Side-chain substitutions in a nanobody against ribosomal protein uL11

The target was large ribosomal subunit protein uL11 from the Terrabacteria group: MAKNKVTRVVKLQVRAGEASPATVGKDLGPLGINLMDFCRRYNAETEGRRGFVVPAEITVYEDRSFDLVTKMPTTASLLRHAAGLQAGSPRPGHQDAGSITREALREVARTKMPDLNTTDLAQAEKIIAGTARSMGLVIKD

The starting binder was a nanobody of 115 residues: QLQLVESGGGLVQAGGSMRLSCAASRNPGLPEFGWHRQAPGKQRELVAKIIFVNPSYADSVKGRFTISRDNTKNTVYLQMNSLKVEDTAVYYCAAKDLYSGRTYWGQGTQVTVSS

Predicted complex (target, then binder):
């Protein structure tokens, strides 16, 4: 099909493997795309990443078809795993006052580095540390 | 493509120790590594996993095996102490790429524990 004029590009954060009309319909319904097809494709693509929040970038075309690209898990969801917290449980900005070691934070920084505008691990660690603090994590060691 | 190469297997006497190594062919940022094993006539089972810096172990190896990683060498280790004949198996390294969600496997290394 050669109906390739882009009308919208939308970004949405979805829990891997857990897209449903109930979870994404408010954000994607107005676009006129096939919502069930989106959920099927997103869940299939992200099944191996369950437990993380995996952003979706949706390119919508004039005929209401769409392309889907899934991204690296969000920094917040990586940090929750690295701190040993359960995925998806905490309230934003005021979490269980968990902690994360400097070593674990460094590993998140290494994982996220392709998405960061730096090739310097020390600078990447500073960026990730900022996110950890905003989530209420205490950085130890 | 990511390639995993195991080394360190061989023959060891019961009660002995052995360290397995798994070298990854490309850049760090692989947050999850695991060691699995498959004994003759049995299904492959998870032995140890490390996600970022957080290890976990099968009950059958807790206290005897230690998984660790050296990100400067893109290498994951399995230190196996107090080995038992029941630990005899082919040991496989696995890595999960969170960008793609794919799991990559090594070719395996034989560990044989003699009494």
């Amino acid at each position: 099909m050669a109906k390739n004029k882009v009308t919208r590009v939308v970004k949405l954060q979805v829990r891997a493997g857990e897209a449903s009309p109930a979870t994404v319909g408010k954000d994607l319904g107005p676009l006129g795309i096939n919502l069930m097809d989106f959920c099927r494709r997103y869940n299939a693509e992200t099944e191996g990443r369950r437990g993380f929040v995996v952003p979706a970038e949706i390119t919508v075309y004039e005929d209401r078809s769409f392309d889907l690209v899934t991204k690296m898990p969000t920094t917040a969801s990586l940090l929750r795993h690295a701190a040993g917290l359960q995925a998806g449980s905490p309230r934003p900005g005021h979490q269980d006052a968990g902690s994360i070691t400097r070593e674990a934070l460094r590993e998140v920084a290494r994982t996220k580095m392709p998405d960061l505008n730096t090739t310097d691990l020390a600078q990447a660690e500073k960026i990730i540390a900022g996110t950890a603090r905003s989530m209420g994590l205490v950085i130890k060691d | 493509q990511l390639q995993l190469v195991e080394s360190g297997g061989g023959l060891v006497q019961a009660g002995g120790s052995m360290r397995l190594s798994c070298a990854a062919s490309r850049n760090p940022g692989l947050p999850e590594f695991g060691w699995h094993r498959q004994a003759p006539g049995k299904q492959r089972e998870l032995v140890a996993k490390i996600i970022f810096v957080n290890p976990s172990y099968a009950d059958s190896v807790k206290g005897r095996f230690t998984i660790s990683r050296d990100n400067t060498k893109n290498t994951v280790y399995l230190q196996m102490n107090s080995l038992k004949v029941e630990d005899t198996a082919v040991y496989y390294c696995a890595a999960k790429d969170l960008y793609s969600g794919r799991t990559y496997w090594g070719q395996g290394t034989q560990v044989t524990v003699s009494s």

Numbering runs sequentially along each chain, without an antibody scheme. All structures were predicted, and every binding outcome was computed from them rather than measured.

The site combined helices with neighbouring loops. In the binder's CDR2, Phe52 lay against the target's helical Leu78, His81, Ala82, Glu107 and Val108. CDR1 met target Arg110 and Thr111, while CDR3 reached the loops bearing Gly48, Arg49, Met72, Pro73 and the target's own Phe52. Each mutant was made from, and compared with, the best design so far, called the baseline.

For predicted binding, Phe52→Tyr in CDR2 was very harmful. The phenylalanine had occupied a largely nonpolar patch, whereas the mutant could not be placed reliably on the target. The added hydroxyl may have been costly to bury.

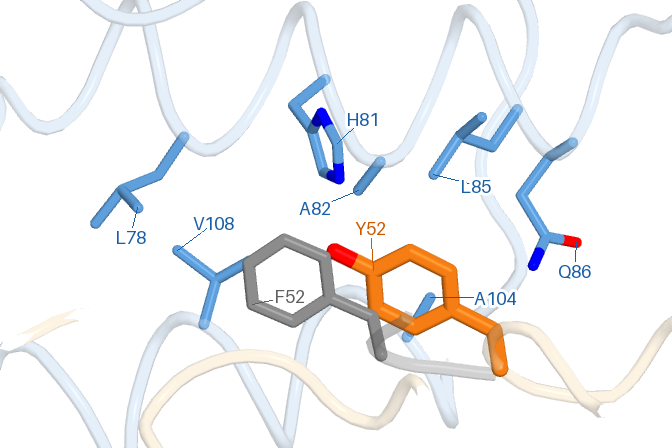
Phe52→Tyr is shown with the old side chain gray, the new one orange and target residues, including Leu78, His81 and Val108, blue. Here and below, any dashes link polar atoms that lie close in one sampled model; the discussion ignores those that don't recur across predictions.

Next to the baseline, the Gly29→Phe + Leu98→Tyr + Gly101→Ala mutant was predicted to bind far worse. Leu98 had rested on target Phe52 and Pro73, and both glycines had skimmed the surface. No dependable complex emerged, perhaps because at least one larger residue did not fit.

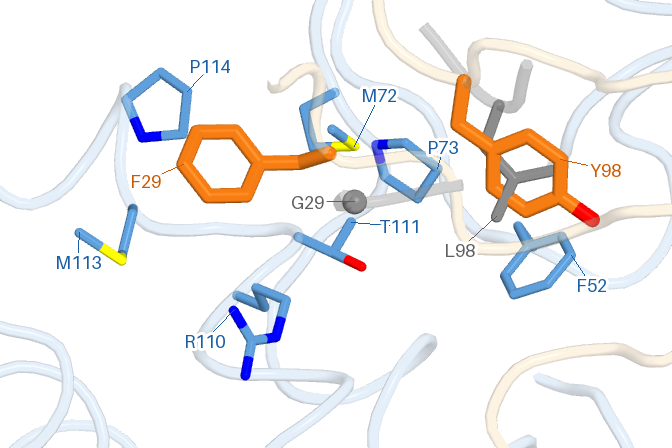
Leu98→Tyr and Gly29→Phe are shown with target Phe52, Pro73, Arg110 and Thr111.

Once Tyr99→Ile was made in CDR3, the binder was expected to grip more loosely. Tyrosine had lain against target Met72, with its backbone hydrogen-bonded to target Arg49. The mutant's placement was uncertain; a shorter, β-branched side chain may have suited this loop poorly.

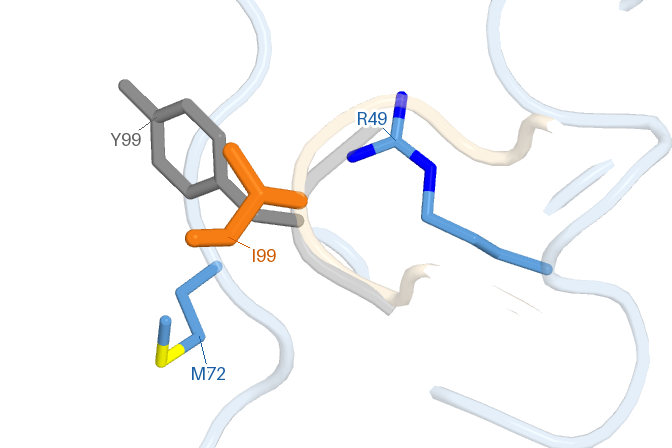
Tyr99→Ile is shown with target Arg49 and Met72.

For modelled binding, Ile51→Leu in CDR2 was beneficial. Isoleucine had made no consistent contact, but leucine reached target Phe52 and His81. Moving the branch one carbon outward probably let the same nonpolar volume fit against these rings. This mutant became the baseline.

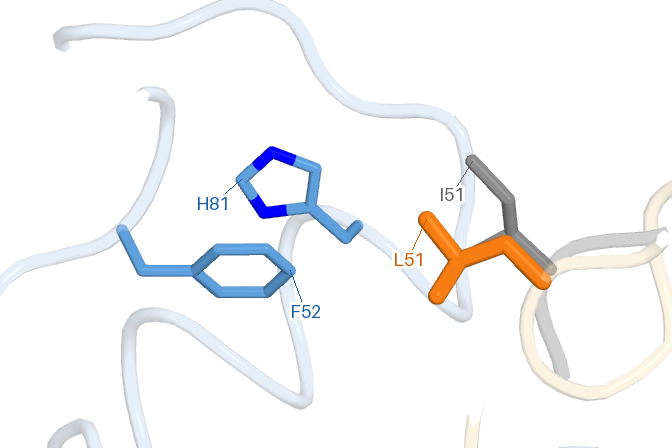
Ile51→Leu is shown with target Phe52 and His81.

Compared with that baseline, the Leu51→Val mutant was predicted to bind worse. Valine, shorter and β-branched, lost both rings, and a new contact between binder Lys96 and target Gly48 evidently did not compensate.

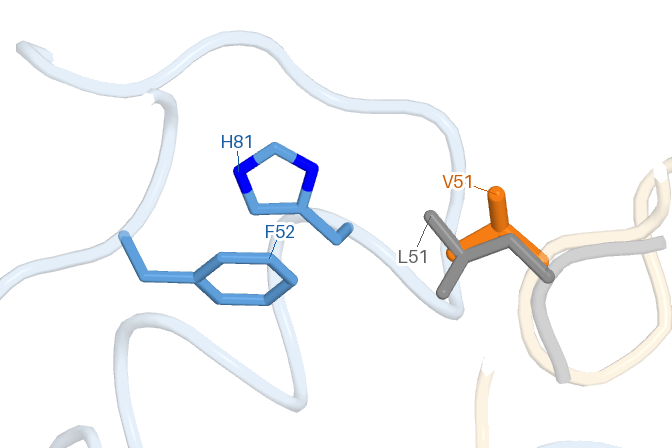
Leu51→Val is shown with target Phe52 and His81.

With Pro28→Ile + Tyr99→Arg, the binder was expected to grip more tightly. In CDR1, Pro28 had no lasting contact in the baseline, whereas isoleucine met target Pro114. Arg99 kept the contacts with target Arg49 and Met72, gave up one with Lys71, and formed a salt bridge with Asp115. Either nonpolar packing or charge pairing could explain the gain, and both substitutions were carried forward.

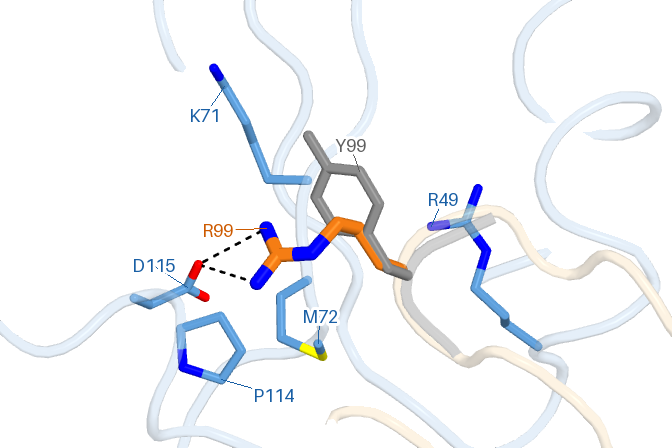
Tyr99→Arg is shown with target Arg49, Met72 and Asp115.

For computed binding, Leu30→Ile + Ser56→Thr + Gly101→Asn was beneficial. Where Gly101 in CDR3 had only grazed the target, asparagine hydrogen-bonded to the backbone of target Ala44, Glu45 and Gly48, as an amide can at a helix end. Ile30 merely brushed target Thr111, and position 56 still had no regular partner. Binder Asn27 and Ile28 gained packing on target Arg110, and Ile28 on Met113, although binder Lys96 lost its bond to target Gly48. All three substitutions entered the baseline.

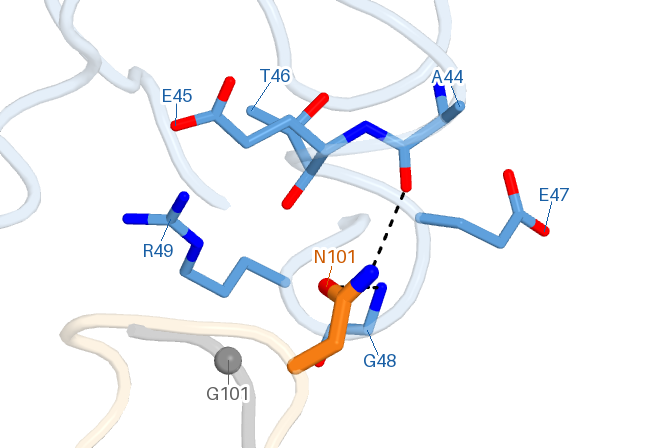
Gly101→Asn is shown with target Ala44, Glu45 and Gly48.

Against this baseline, the Leu51→Val + Val53→Ala + Asn101→Gly mutant was predicted to bind far worse. Each side chain shrank: Val51 scarcely reached the target's rings, Ala53 lost target Glu103 and Ala104, and Gly101 lacked the amide's hydrogen bonds. CDR1 packing also receded.

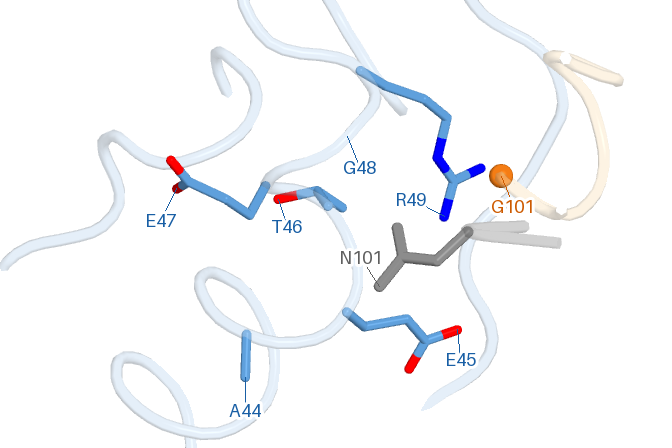
Asn101→Gly is shown with target Ala44 through Arg49.

Once Val53→Leu + Leu98→Ala was made, the expected grip was much looser. Val53 had sat on target Glu103 and Ala104, and Leu98 on target Arg49, Phe52 and Pro73. Without a trustworthy model of the complex, crowding at 53 could not be distinguished from lost packing at 98.

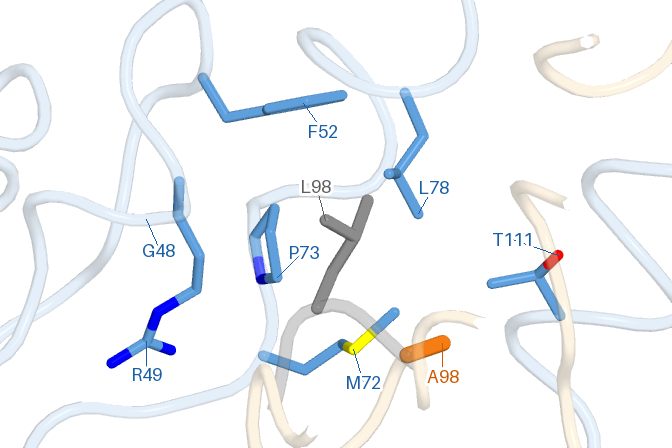
Leu98→Ala is overlaid on the earlier pose, with target Arg49, Phe52 and Pro73.

For predicted binding, Gly29→Pro + Ile30→Leu + Asn101→Gly was harmful. Proline, which has no backbone NH, lay against target Arg110 and Thr111 but lacked glycine's backbone hydrogen bond to Arg110. Leu30 made no stable contact, and the Asn101 bonds disappeared too.

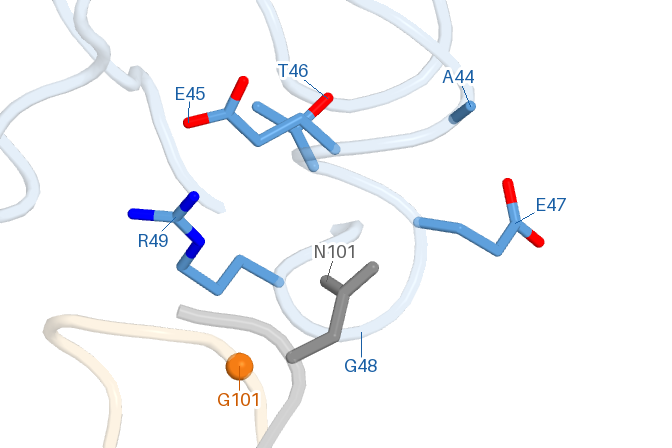
Asn101→Gly is shown with target Ala44, Glu45 and Gly48.

Next to the baseline, the Ile28→Asp + Gly29→Gln mutant bound worse in the prediction. Aspartate gave up isoleucine's packing on target Arg110, Met113 and Pro114, while glutamine leaned on Arg110 without the backbone bond. A salt bridge from binder framework Arg69 to target Glu107 was also lost.

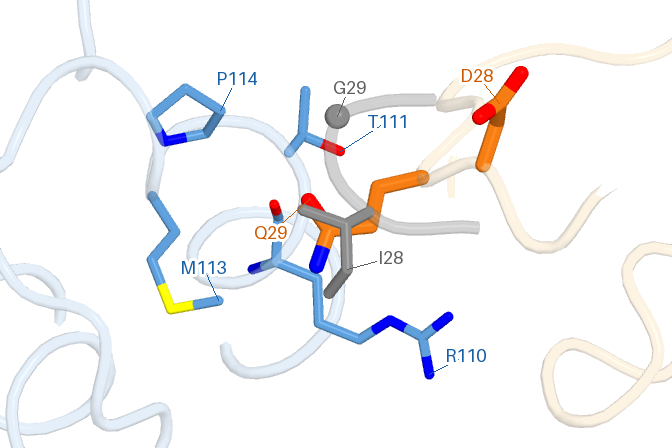
Ile28→Asp and Gly29→Gln are shown with target Arg110, Met113 and Pro114.

With Ile28→Thr + Gly29→Gln + Val53→Thr, the binder was expected to hold more loosely. Thr53, similar in shape to valine, stayed on target Glu103 and Ala104. The packing at 28 and backbone bond at 29 vanished again, suggesting CDR1 as the cause, despite some added CDR3 contacts.

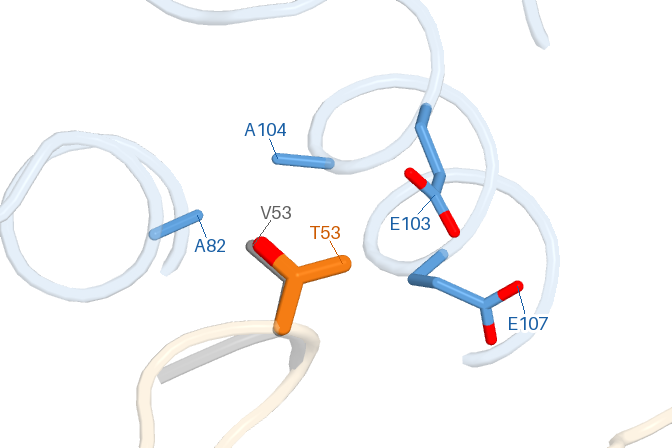
Val53→Thr is shown with target Glu103 and Ala104.

For modelled binding, Phe52→Gly + Asn54→Leu was very harmful. It removed both the ring that had lain against the helices and the amide of a residue that had hydrogen-bonded to the backbone of target His81 and Ala82. No reliable arrangement was found, and the two effects could not be separated.

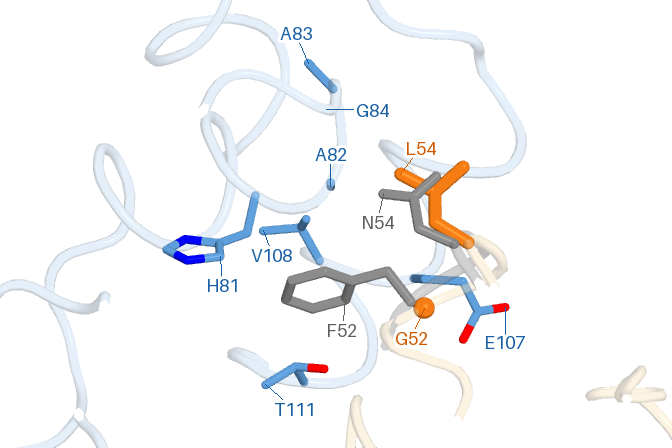
Phe52→Gly and Asn54→Leu are overlaid on the earlier pose, with target His81, Ala82 and Val108.

Relative to the baseline, the Leu51→Phe + Ser100→Gly + Asn101→Gly mutant was predicted to bind far worse. Phe51 kept leucine's partners and added target Ala82, while position 100 still only grazed target Arg49. However, the Asn101 bonds and much CDR1 packing were gone.

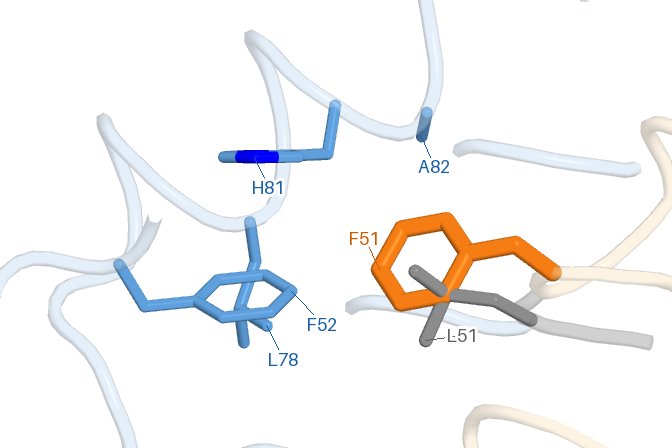
Leu51→Phe is shown with target Phe52, His81 and Ala82.

Once Leu51→Tyr was made, the expected grip was much looser. Tyrosine retained target Phe52 and His81, added Ala82 and hydrogen-bonded to the Leu78 backbone, yet CDR1 lost packing on target Arg110 and Met113. The larger ring may have shifted the binder, gaining local contacts at the expense of distant ones.

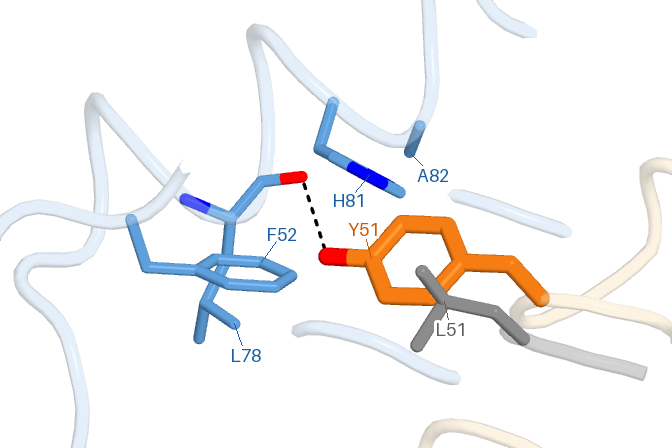
Leu51→Tyr is shown with target Phe52, Leu78, His81 and Ala82.

For computed binding, Asn101→Gly alone was harmful. Its bonds to target Ala44, Glu45 and Gly48 disappeared, CDR1 packing thinned, and binder Arg99 lost a hydrogen bond to target Thr111, although binder Lys96 regained its bond to Gly48. This mutant isolated the asparagine's contribution, which seemed to include steadying other parts of the interface.

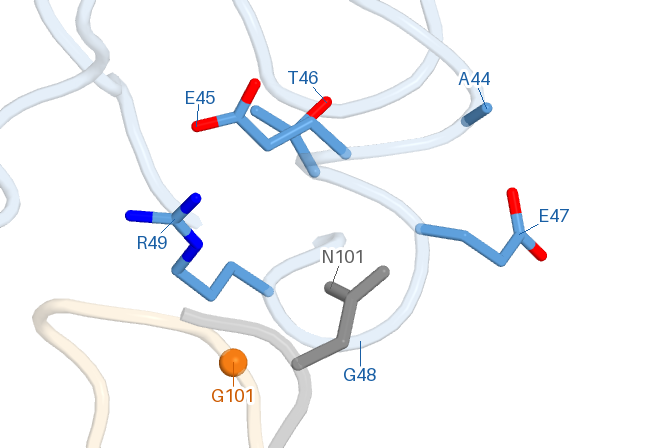
Asn101→Gly is shown with target Ala44, Glu45, Gly48 and Arg49.

Beside the baseline, the Leu51→Thr + Asn101→Ser mutant was predicted to bind far worse. The binder sat differently, with Thr51 on target Glu107 and Ser101 just reaching target Glu103. The shorter side chains apparently could not maintain the earlier orientation.

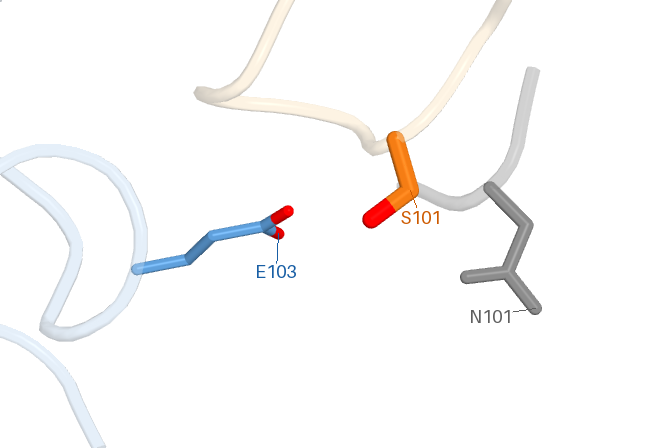
Asn101→Ser is shown with target Glu103, the old binder overlaid on the new pose.

With Asn27→Asp + Ile28→Leu + Gly29→Asp, the binder was expected to grip more loosely. All three positions had engaged target Arg110; now Asp27 had no persistent contact and the others touched only lightly. Placing negative charges near that arginine did not produce a salt bridge.

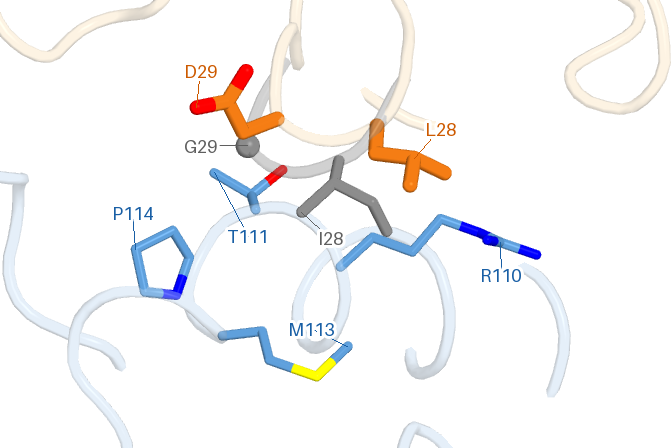
Ile28→Leu and Gly29→Asp are shown with target Arg110, Thr111, Met113 and Pro114.

The best design overall carried Pro28→Ile + Leu30→Ile + Ile51→Leu + Ser56→Thr + Tyr99→Arg + Gly101→Asn. It was predicted to bind far better than the starting nanobody, with a confidently modelled interface.

Its sequence was: QLQLVESGGGLVQAGGSMRLSCAASRNIGIPEFGWHRQAPGKQRELVAKILFVNPTYADSVKGRFTISRDNTKNTVYLQMNSLKVEDTAVYYCAAKDLRSNRTYWGQGTQVTVSS

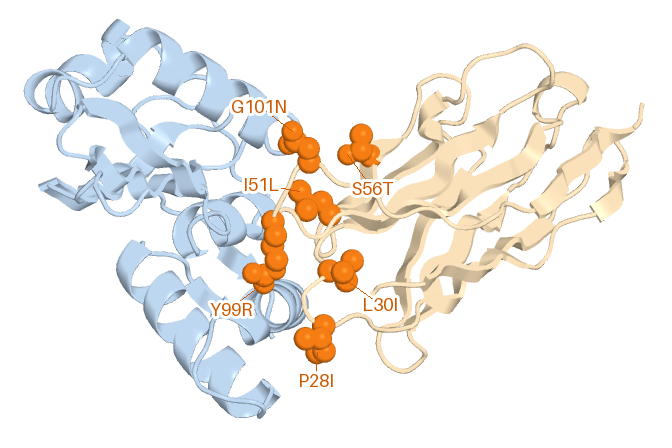
The final complex is shown with the target pale blue, the binder pale orange and side chains differing from the start as orange spheres.

The predictions favored a closely fitted nonpolar centre in the binder: Phe52 against the target helices, flanked by Val53 and the hydrogen-bonding Asn54, and leucine at 51 against target Phe52 and His81. In CDR3 they favored asparagine at 101 for bonding to the target backbone. Support for binder Leu98 on target Pro73, Arg99 beside target Asp115, and Ile28 and Gly29 along target Arg110 came only from combined substitutions, as did that for positions 53 and 54. The choices to avoid were tyrosine at binder position 52, aromatic or β-branched residues at 51, isoleucine at 99, glycine at 101, and probably polar replacements at 28 and anything larger than glycine at 29.